The starting design is a nanobody directed at the ribosomal silencing factor RsfS from Alphaproteobacteria, and the calculation finds no reliable way to seat it on that target.

Starting nanobody: EVQLVESGGGLVQPGGSLTLSCAASGFKSSILKMAWYRQAPGKKRELVAGVYGGYLATYMDSVKGRFTISRDNAKNSVYLQMNSLRAEDTAVYYCAAAAWSNIFQEYWGQGTLVTVSS

RsfS target: MQPRDSADVVLDLILKRLDDMKAEETVTIDLRGKSAFSDYMVITTGRSNRHVGSLAETVAKGLKESGNKKLHIEGLPNCDWVLIDTGEVIVHVFRPEVREFYNLERLWTQSPGDDKIELKAV

In silico complex, binder last:
């Protein structure tokens, strides 16, 4: 039998905190079977650099309080795009303009039959 | 003092394979993206493949299924495995990178020549 899925617990914590702080257009991508290193990717938007920073802070705080010691964060203090890597879940918090410019979730969900974006643990 | 150094270019027969490597040094923060571009004589430089945010890879249409990009974050290195090479793949291949400290500032290597010819 499959063991307890701790990634789902981490994911639920992240999504709760993002929702509490009014993150916009949150998308969760299931990476299981596609990546050897992470189970989920979460992409979300803060309305401004300050909001992006607040979202990142509340998520990081919640994870640290739950005992996550291997939390890796990039994109501070500018907060145009913040990455939070928990191991199990990778979180991307964007300003709207940066999210549109990079269009990461579109690359994952491109045209039928043609689009496979290769997930690589790098 | 940021430096990107490409290697692995050379002469190869059609249908052959090469692996390009790019090592980055001098960055003061973690690297957000690493990508390979190429430029053939008389042509504009084009994006071949890129890795963004550590996990997202993208490819130009003509190389999908033949080329694979990968990244080693611990070594700040990116690799391009090129299989089923064709004459049209002949170009100087450039490594480019951007860091989290300024996601819009790109840095470039000096390039490595790939020649696909009998």
């Amino acid at each position: 039998m499959q063991p307890r899925d701790s990634a789902d617990v981490v994911l639920d914590l992240i999504l709760k905190r993002l929702d509490d702080m009014k993150a916009e257009e949150t998308v969760t991508i299931d990476l299981r079977g596609k990546s050897a290193f992470s189970d989920y990717m979460v992409i979300t938007t803060g309305r401004s650099n300050r909001h992006v920073g607040s979202l990142a802070e509340t998520v990081a705080k919640g994870l640290k309080e739950s005992g996550n010691k291997k939390l890796h964060i990039e994109g501070l203090p500018n907060c145009d795009w913040v990455l939070i890597d928990t191991g199990e879940v990778i979180v991307h918090v964007f300003r709207p303009e940066v999210r549109e410019f990079y269009n990461l979730e579109r690359l994952w969900t491109q045209s039928p039959g043609d689009d496979k974006i290769e997930l690589k643990a790098v | 003092e940021v430096q990107l150094v490409e290697s692995g270019g050379g002469l190869v027969q059609p249908g052959g394979s090469l692996t390009l490597s790019c090592a980055a040094s001098g960055f003061k923060s973690s690297i957000l993206k690493m990508a390979w571009y190429r430029q053939a004589p008389g042509k504009k430089r084009e994006l071949v493949a890129g890795v963004y945010g550590g996990y997202l890879a993208t490819y130009m249409d003509s190389v999908k299924g033949r080329f694979t990009i990968s990244r080693d974050n611990a070594k700040n290195s990116v690799y391009l495995q090129m299989n089923s090479l064709r004459a049209e793949d002949t170009a100087v291949y450039y490594c480019a990178a951007a860091a989290w400290s300024n996601i819009f500032q790109e840095y470039w290597g000096q390039g490595t020549l790939v020649t696909v010819s009998s």

Every structure and outcome here is a computed prediction, not a measurement. Residues are numbered sequentially along each chain, not by an antibody scheme. Each design is made from the running best, initially the starting design, and compared with it.

Problem: The binder's I103 lies in CDR3 and has no dependable contacts. What does I103->P do?

Solution: Predicted binding is reduced, and the mutation is dropped. The nanobody's placement remains uncertain, so contacts cannot explain the result.

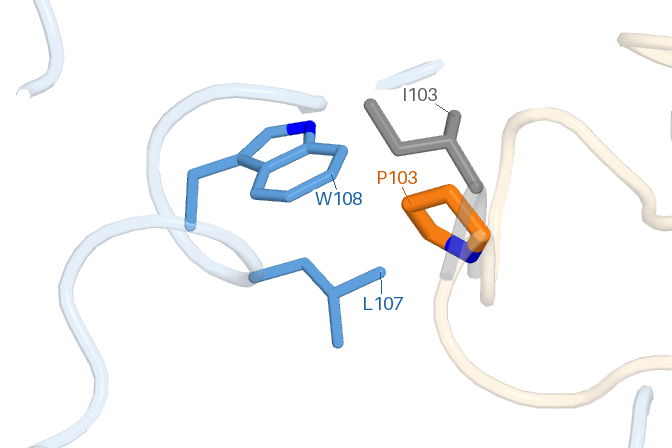
I103->P near target L107 and W108, with the old binder laid onto the new pose, the old side chain gray, the new one orange and target residues blue. These views use one predicted model apiece and draw its polar contacts as dashes; the discussion ignores those that don't recur across predictions.

Problem: S30->G/W100->F changes CDR1 and CDR3 at positions with no established target partners. How does the pair fare?

Solution: The calculation disfavors it, and the starting design stays. There is still no trustworthy pose, and neither mutation can be blamed alone.

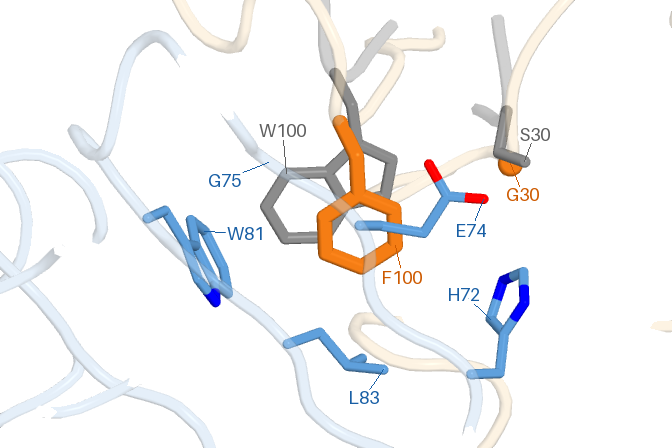
S30->G/W100->F with target H72, E74, G75, W81 and L83.

Problem: F104->L trades an aromatic ring in CDR3, also without defined contacts, for a smaller aliphatic side chain. What follows?

Solution: This design is predicted to bind more weakly and is set aside. Without a settled pose, no structural reason can be given.

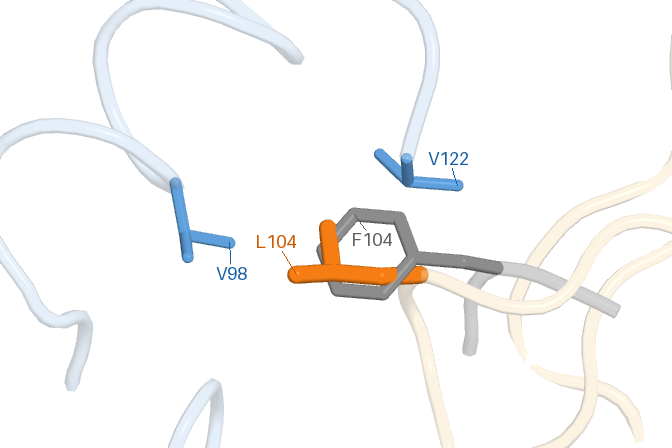
F104->L with target V98 and V122.

Problem: G53->A adds a methyl group to a CDR2 glycine whose surroundings on the target are uncertain. What is the effect?

Solution: Predicted binding is improved, and this becomes the running best. The nanobody now has a credible pose, with A53 lightly touching target W81, L83 and H92. Such slight contact suggests that alanine may help partly by restricting the loop's flexibility.

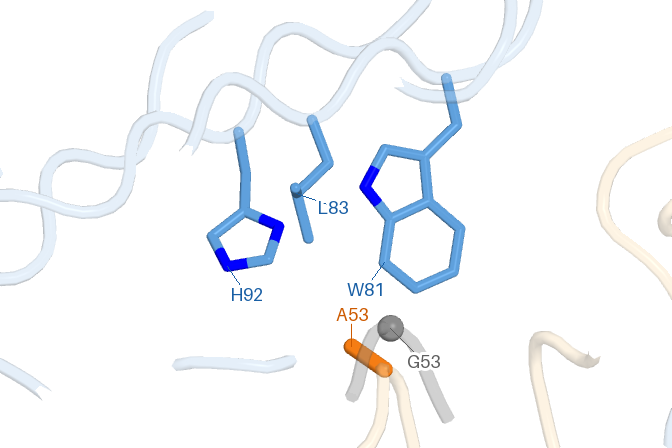
G53->A with target W81, L83 and H92.

Problem: In this pose, W100 of CDR3 rests against target E74, W81 and L83. What happens with W100->L?

Solution: The mutation is predicted to diminish binding sharply, so W100 stays. The pose becomes unreliable, probably because leucine cannot cover the surface that the broad indole ring does.

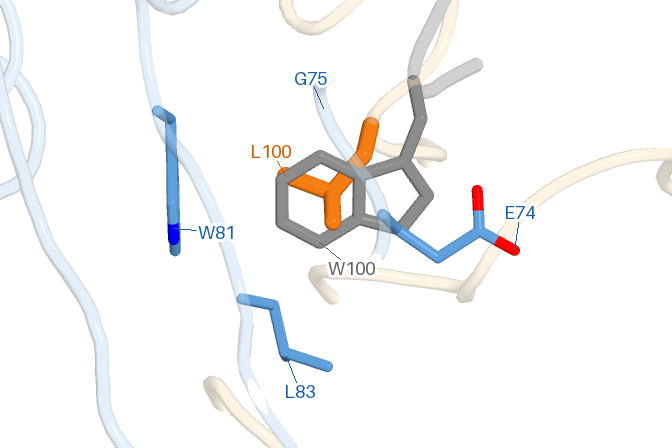
W100->L with target E74, G75, W81 and L83.

Problem: T58 in CDR2 contacts target L107. I103 in CDR3 lies against target W81 and V98, and its backbone hydrogen-bonds to target Y102. How does T58->E/I103->P fare?

Solution: It is predicted to bind far more tightly, and both mutations enter the running best. E58 forms a salt bridge with target R106 while still contacting L107. P103 meets target D80, V98 and Y102 and keeps the hydrogen bond. The pose shifts, bringing binder Y52 against target L104 and binder F104 against target E97, and a hydrogen bond joins the backbones of binder A57 and target E118.

Charge pairing and a stiffer CDR3 may both contribute. Proline alone is disfavored in the starting design, but that background lacks A53, so the credit here cannot be divided.

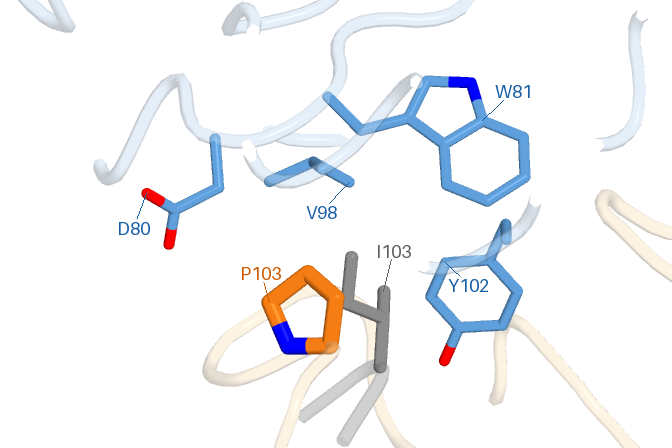
I103->P with target D80, W81, V98 and Y102.

Problem: K33 in CDR1 only grazes target Y102. What does K33->I do?

Solution: Predicted binding is greatly reduced, and K33 is retained. The variant cannot be placed reliably. The light contact does not explain so large an effect, though the site may need lysine's charge or flexibility.

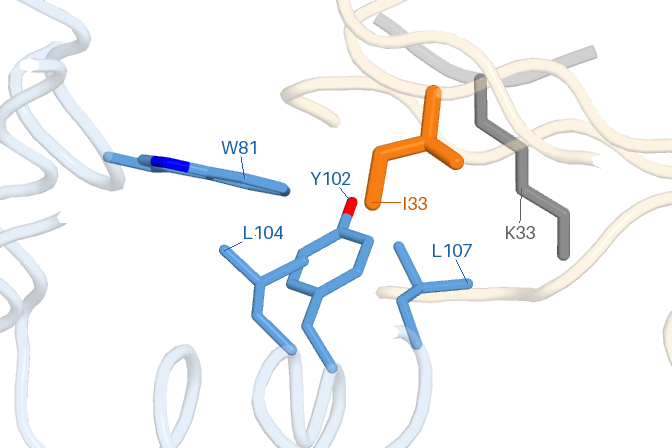
K33->I with target W81, Y102, L104 and L107.

Problem: W100 in CDR3 now covers target E74, G75, W81 and L83. How does W100->H, with a different aromatic ring, compare?

Solution: The calculation strongly disfavors it, and it is dropped. No dependable pose remains. Histidine is smaller and more polar, which suggests that aromatic character alone is insufficient here.

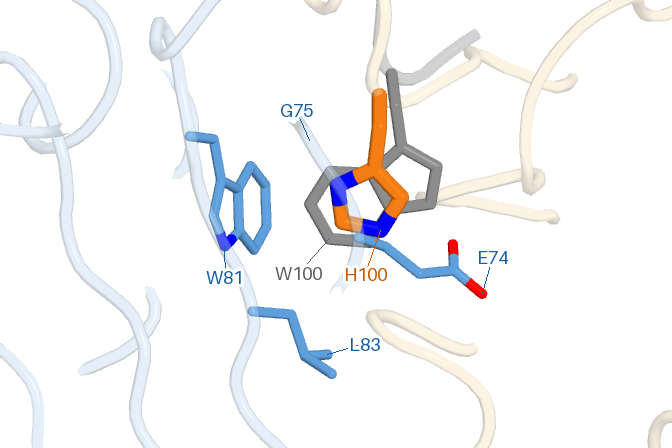
W100->H with target E74, G75, W81 and L83.

Problem: W100->P puts proline in place of the same tryptophan, which lies on target E74, G75, W81 and L83. What results?

Solution: The design is predicted to bind much more weakly and is discarded. Its placement is again uncertain. Proline may distort CDR3, but the likely cause shared with leucine and histidine is loss of the large indole surface.

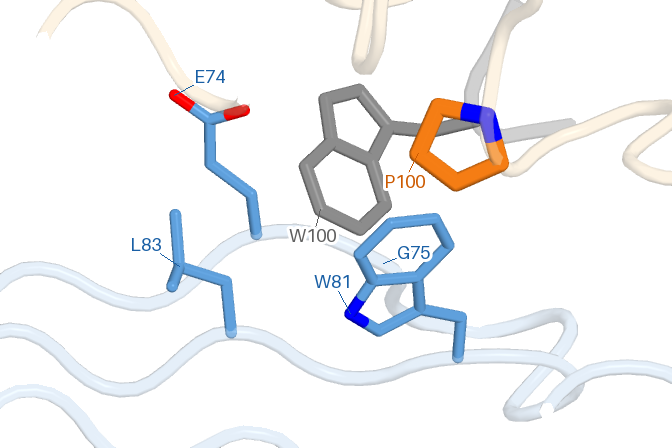
W100->P with target E74, G75, W81 and L83.

Problem: G54 in CDR2 brushes K120, A121 and V122 at the target's C-terminus. What does G54->A change?

Solution: Predicted binding is essentially unchanged, and G54 stays. A54 sits against target V122. Its neighbor Y55 gains contact with target L83 and D85, hydrogen-bonding to D85, but loses target M41 and H92, including the H92 hydrogen bond. These gains and losses may cancel.

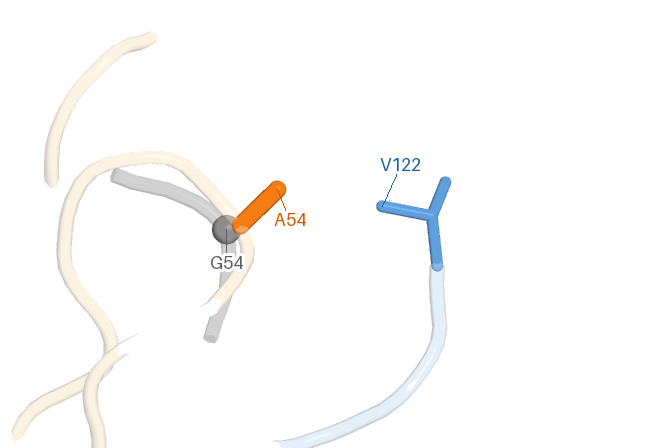
G54->A with target V122.

Problem: Y52 in CDR2 leans on target Y102 and L104. How does Y52->D fare?

Solution: It is predicted to diminish binding severely, so Y52 is kept. The nanobody loses its defined placement. Aspartate is probably too short to replace the ring, and its charge would be costly to bury beside these largely nonpolar side chains.

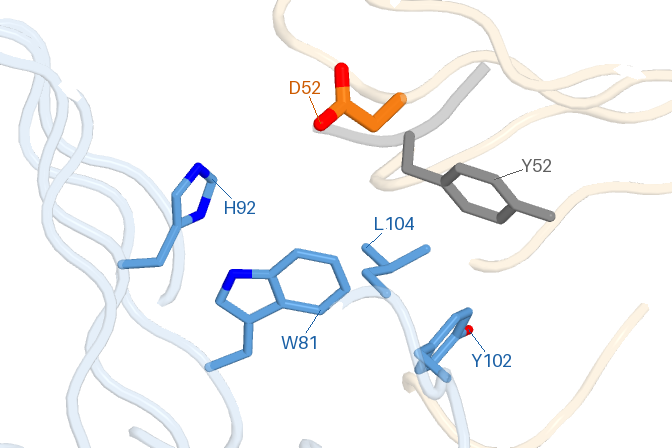
Y52->D laid onto the earlier design's pose, with target W81, H92, Y102 and L104.

Problem: S30 in CDR1 hydrogen-bonds to target E74. What comes of S30->K?

Solution: Predicted binding stays about the same, and the mutation is not carried forward. K30 lies along target E74 and forms a salt bridge with it. The costs of desolvating and ordering lysine may leave this pairing worth no more than serine's hydrogen bond.

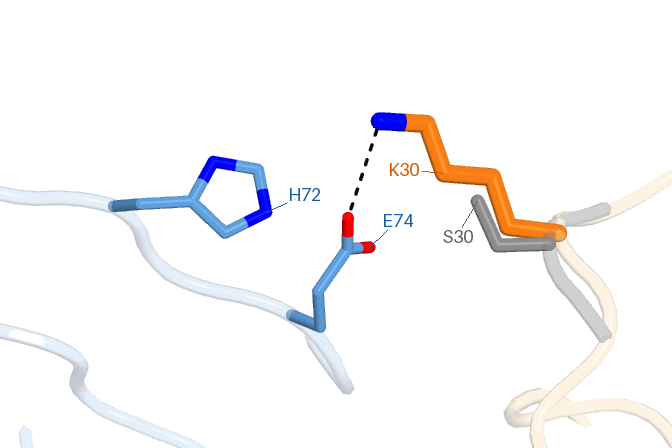
S30->K with target H72 and E74.

Problem: F104 in CDR3 now contacts target E97, V98 and F101. What does F104->L do in this background?

Solution: It is predicted to boost binding and joins the running best. The leucine keeps target V98 and F101 but not E97. Binder P103 gains contact with target W81, while binder Y52 loses target L104. The smaller side chain may let CDR3 settle more snugly. The same mutation is disfavored in the starting design, so its value seems to depend on the interface already formed.

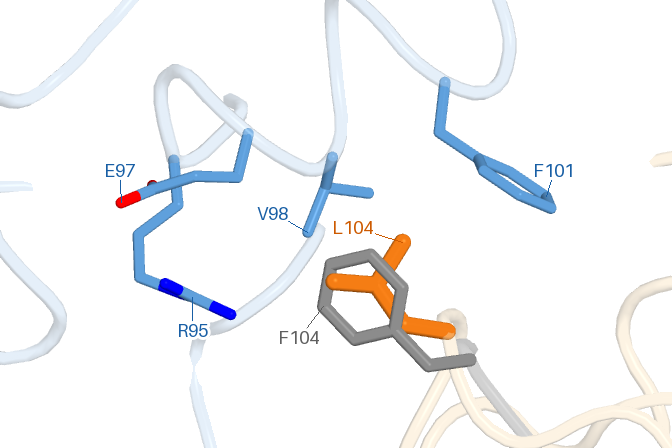
F104->L with target R95, E97, V98 and F101.

Problem: G54 in CDR2 makes only glancing contact with target K120 and V122. What is the effect of the bulkier G54->H?

Solution: The calculation shows no clear preference, and glycine remains. H54 reaches target H72, L83 and D85, hydrogen-bonds to D85, and forms a backbone-to-backbone hydrogen bond with target V122. As with alanine, added contacts bring no predicted gain, and they do not reveal why.

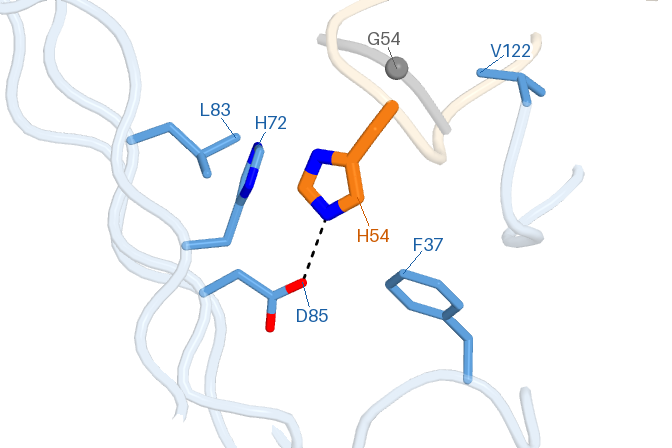
G54->H with target F37, H72, L83, D85 and V122.

Problem: L32 in CDR1 nestles against target W81 and Y102. How does L32->W fare beside these aromatic residues?

Solution: Predicted binding is reduced by a wide margin, and L32 stays. No convincing pose is found. Tryptophan probably overfills a space that suits leucine.

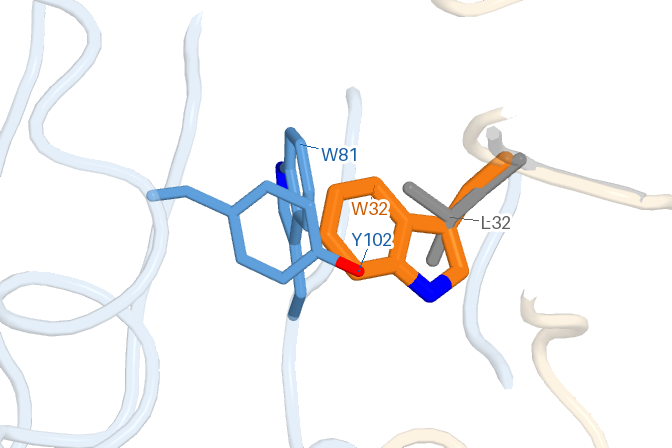
L32->W laid onto the earlier design's pose, with target W81 and Y102.

Problem: L56 in CDR2 occupies a hydrophobic patch formed by target M41, L104, W108 and L119. What does the isomeric swap L56->I do?

Solution: It leaves predicted binding about level, so the running best stands. I56 loses target M41 but keeps the rest. Binder Y59 gains a backbone-to-backbone hydrogen bond with target K116, binder D61 a salt bridge with that lysine, and binder K64 a hydrogen bond to the backbone of target D115. The patch appears to accept either isomer, and the polar gains may offset the lost packing.

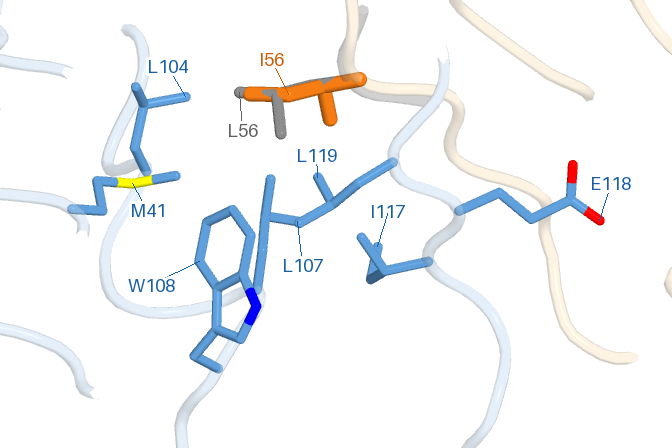
L56->I with target M41, L104, L107, W108, I117, E118 and L119.

Problem: A98 in CDR3 is just within reach of target Y102. What happens when A98->S adds a hydroxyl?

Solution: Predicted binding is effectively unchanged, and A98 is kept. Serine touches target Y102 just as lightly, while binder L32 loses its contact with that tyrosine. This peripheral position seems to tolerate either small residue.

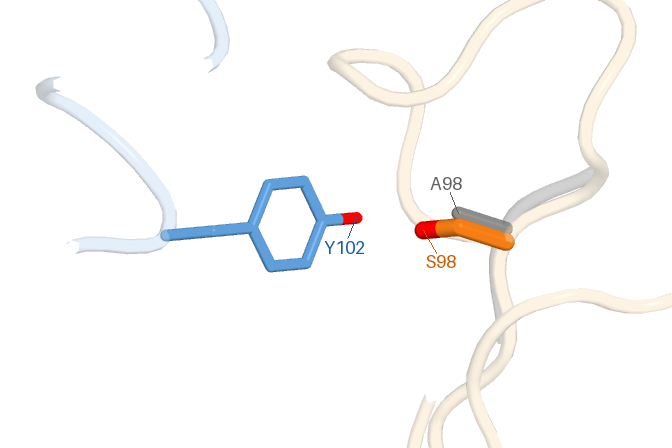
A98->S with target Y102.

The best design overall carries G53->A/T58->E/I103->P/F104->L. It is predicted to bind far more tightly than the starting design, and its interface is modelled with confidence.

Final nanobody: EVQLVESGGGLVQPGGSLTLSCAASGFKSSILKMAWYRQAPGKKRELVAGVYAGYLAEYMDSVKGRFTISRDNAKNSVYLQMNSLRAEDTAVYYCAAAAWSNPLQEYWGQGTLVTVSS

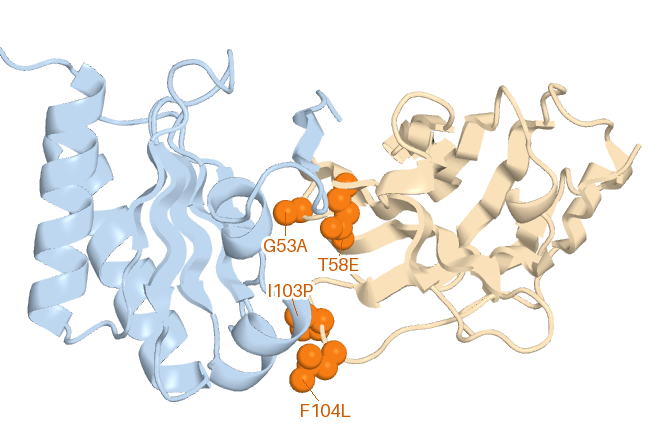
The whole final complex, with the target pale blue, the binder pale orange and side chains that differ from the start shown as orange spheres.

The predictions favor a binder that surrounds target W81 and Y102 with closely fitted side chains. On the binder, that means tryptophan at 100 spanning target E74, G75, W81 and L83, leucine at 32, and lysine at 33 and tyrosine at 52 against target Y102. A small alanine at 53 suits the space beside target W81. In CDR3, proline at 103 and leucine at 104 fit the helical surface around target V98, F101 and Y102, although neither is favored alone in the starting design.

CDR2 extends the modelled interface. Binder Y55 contacts target M41, L83, I90, H92 and L119, and an aliphatic residue at binder position 56 covers the patch around target W108. The backbones of binder Y55 and A57 hydrogen-bond to those of target K120 and E118, respectively. Glutamate at binder position 58, favored together with P103, pairs with target R106.

The calculation disfavors shrinking binder W100, putting aspartate at 52 or isoleucine at 33, and enlarging L32 to tryptophan. Extra polar contacts from binder positions 30 and 54 bring no clear predicted gain, so the predictions favor preserving the fit around the target's aromatic residues over adding bonds at the edges.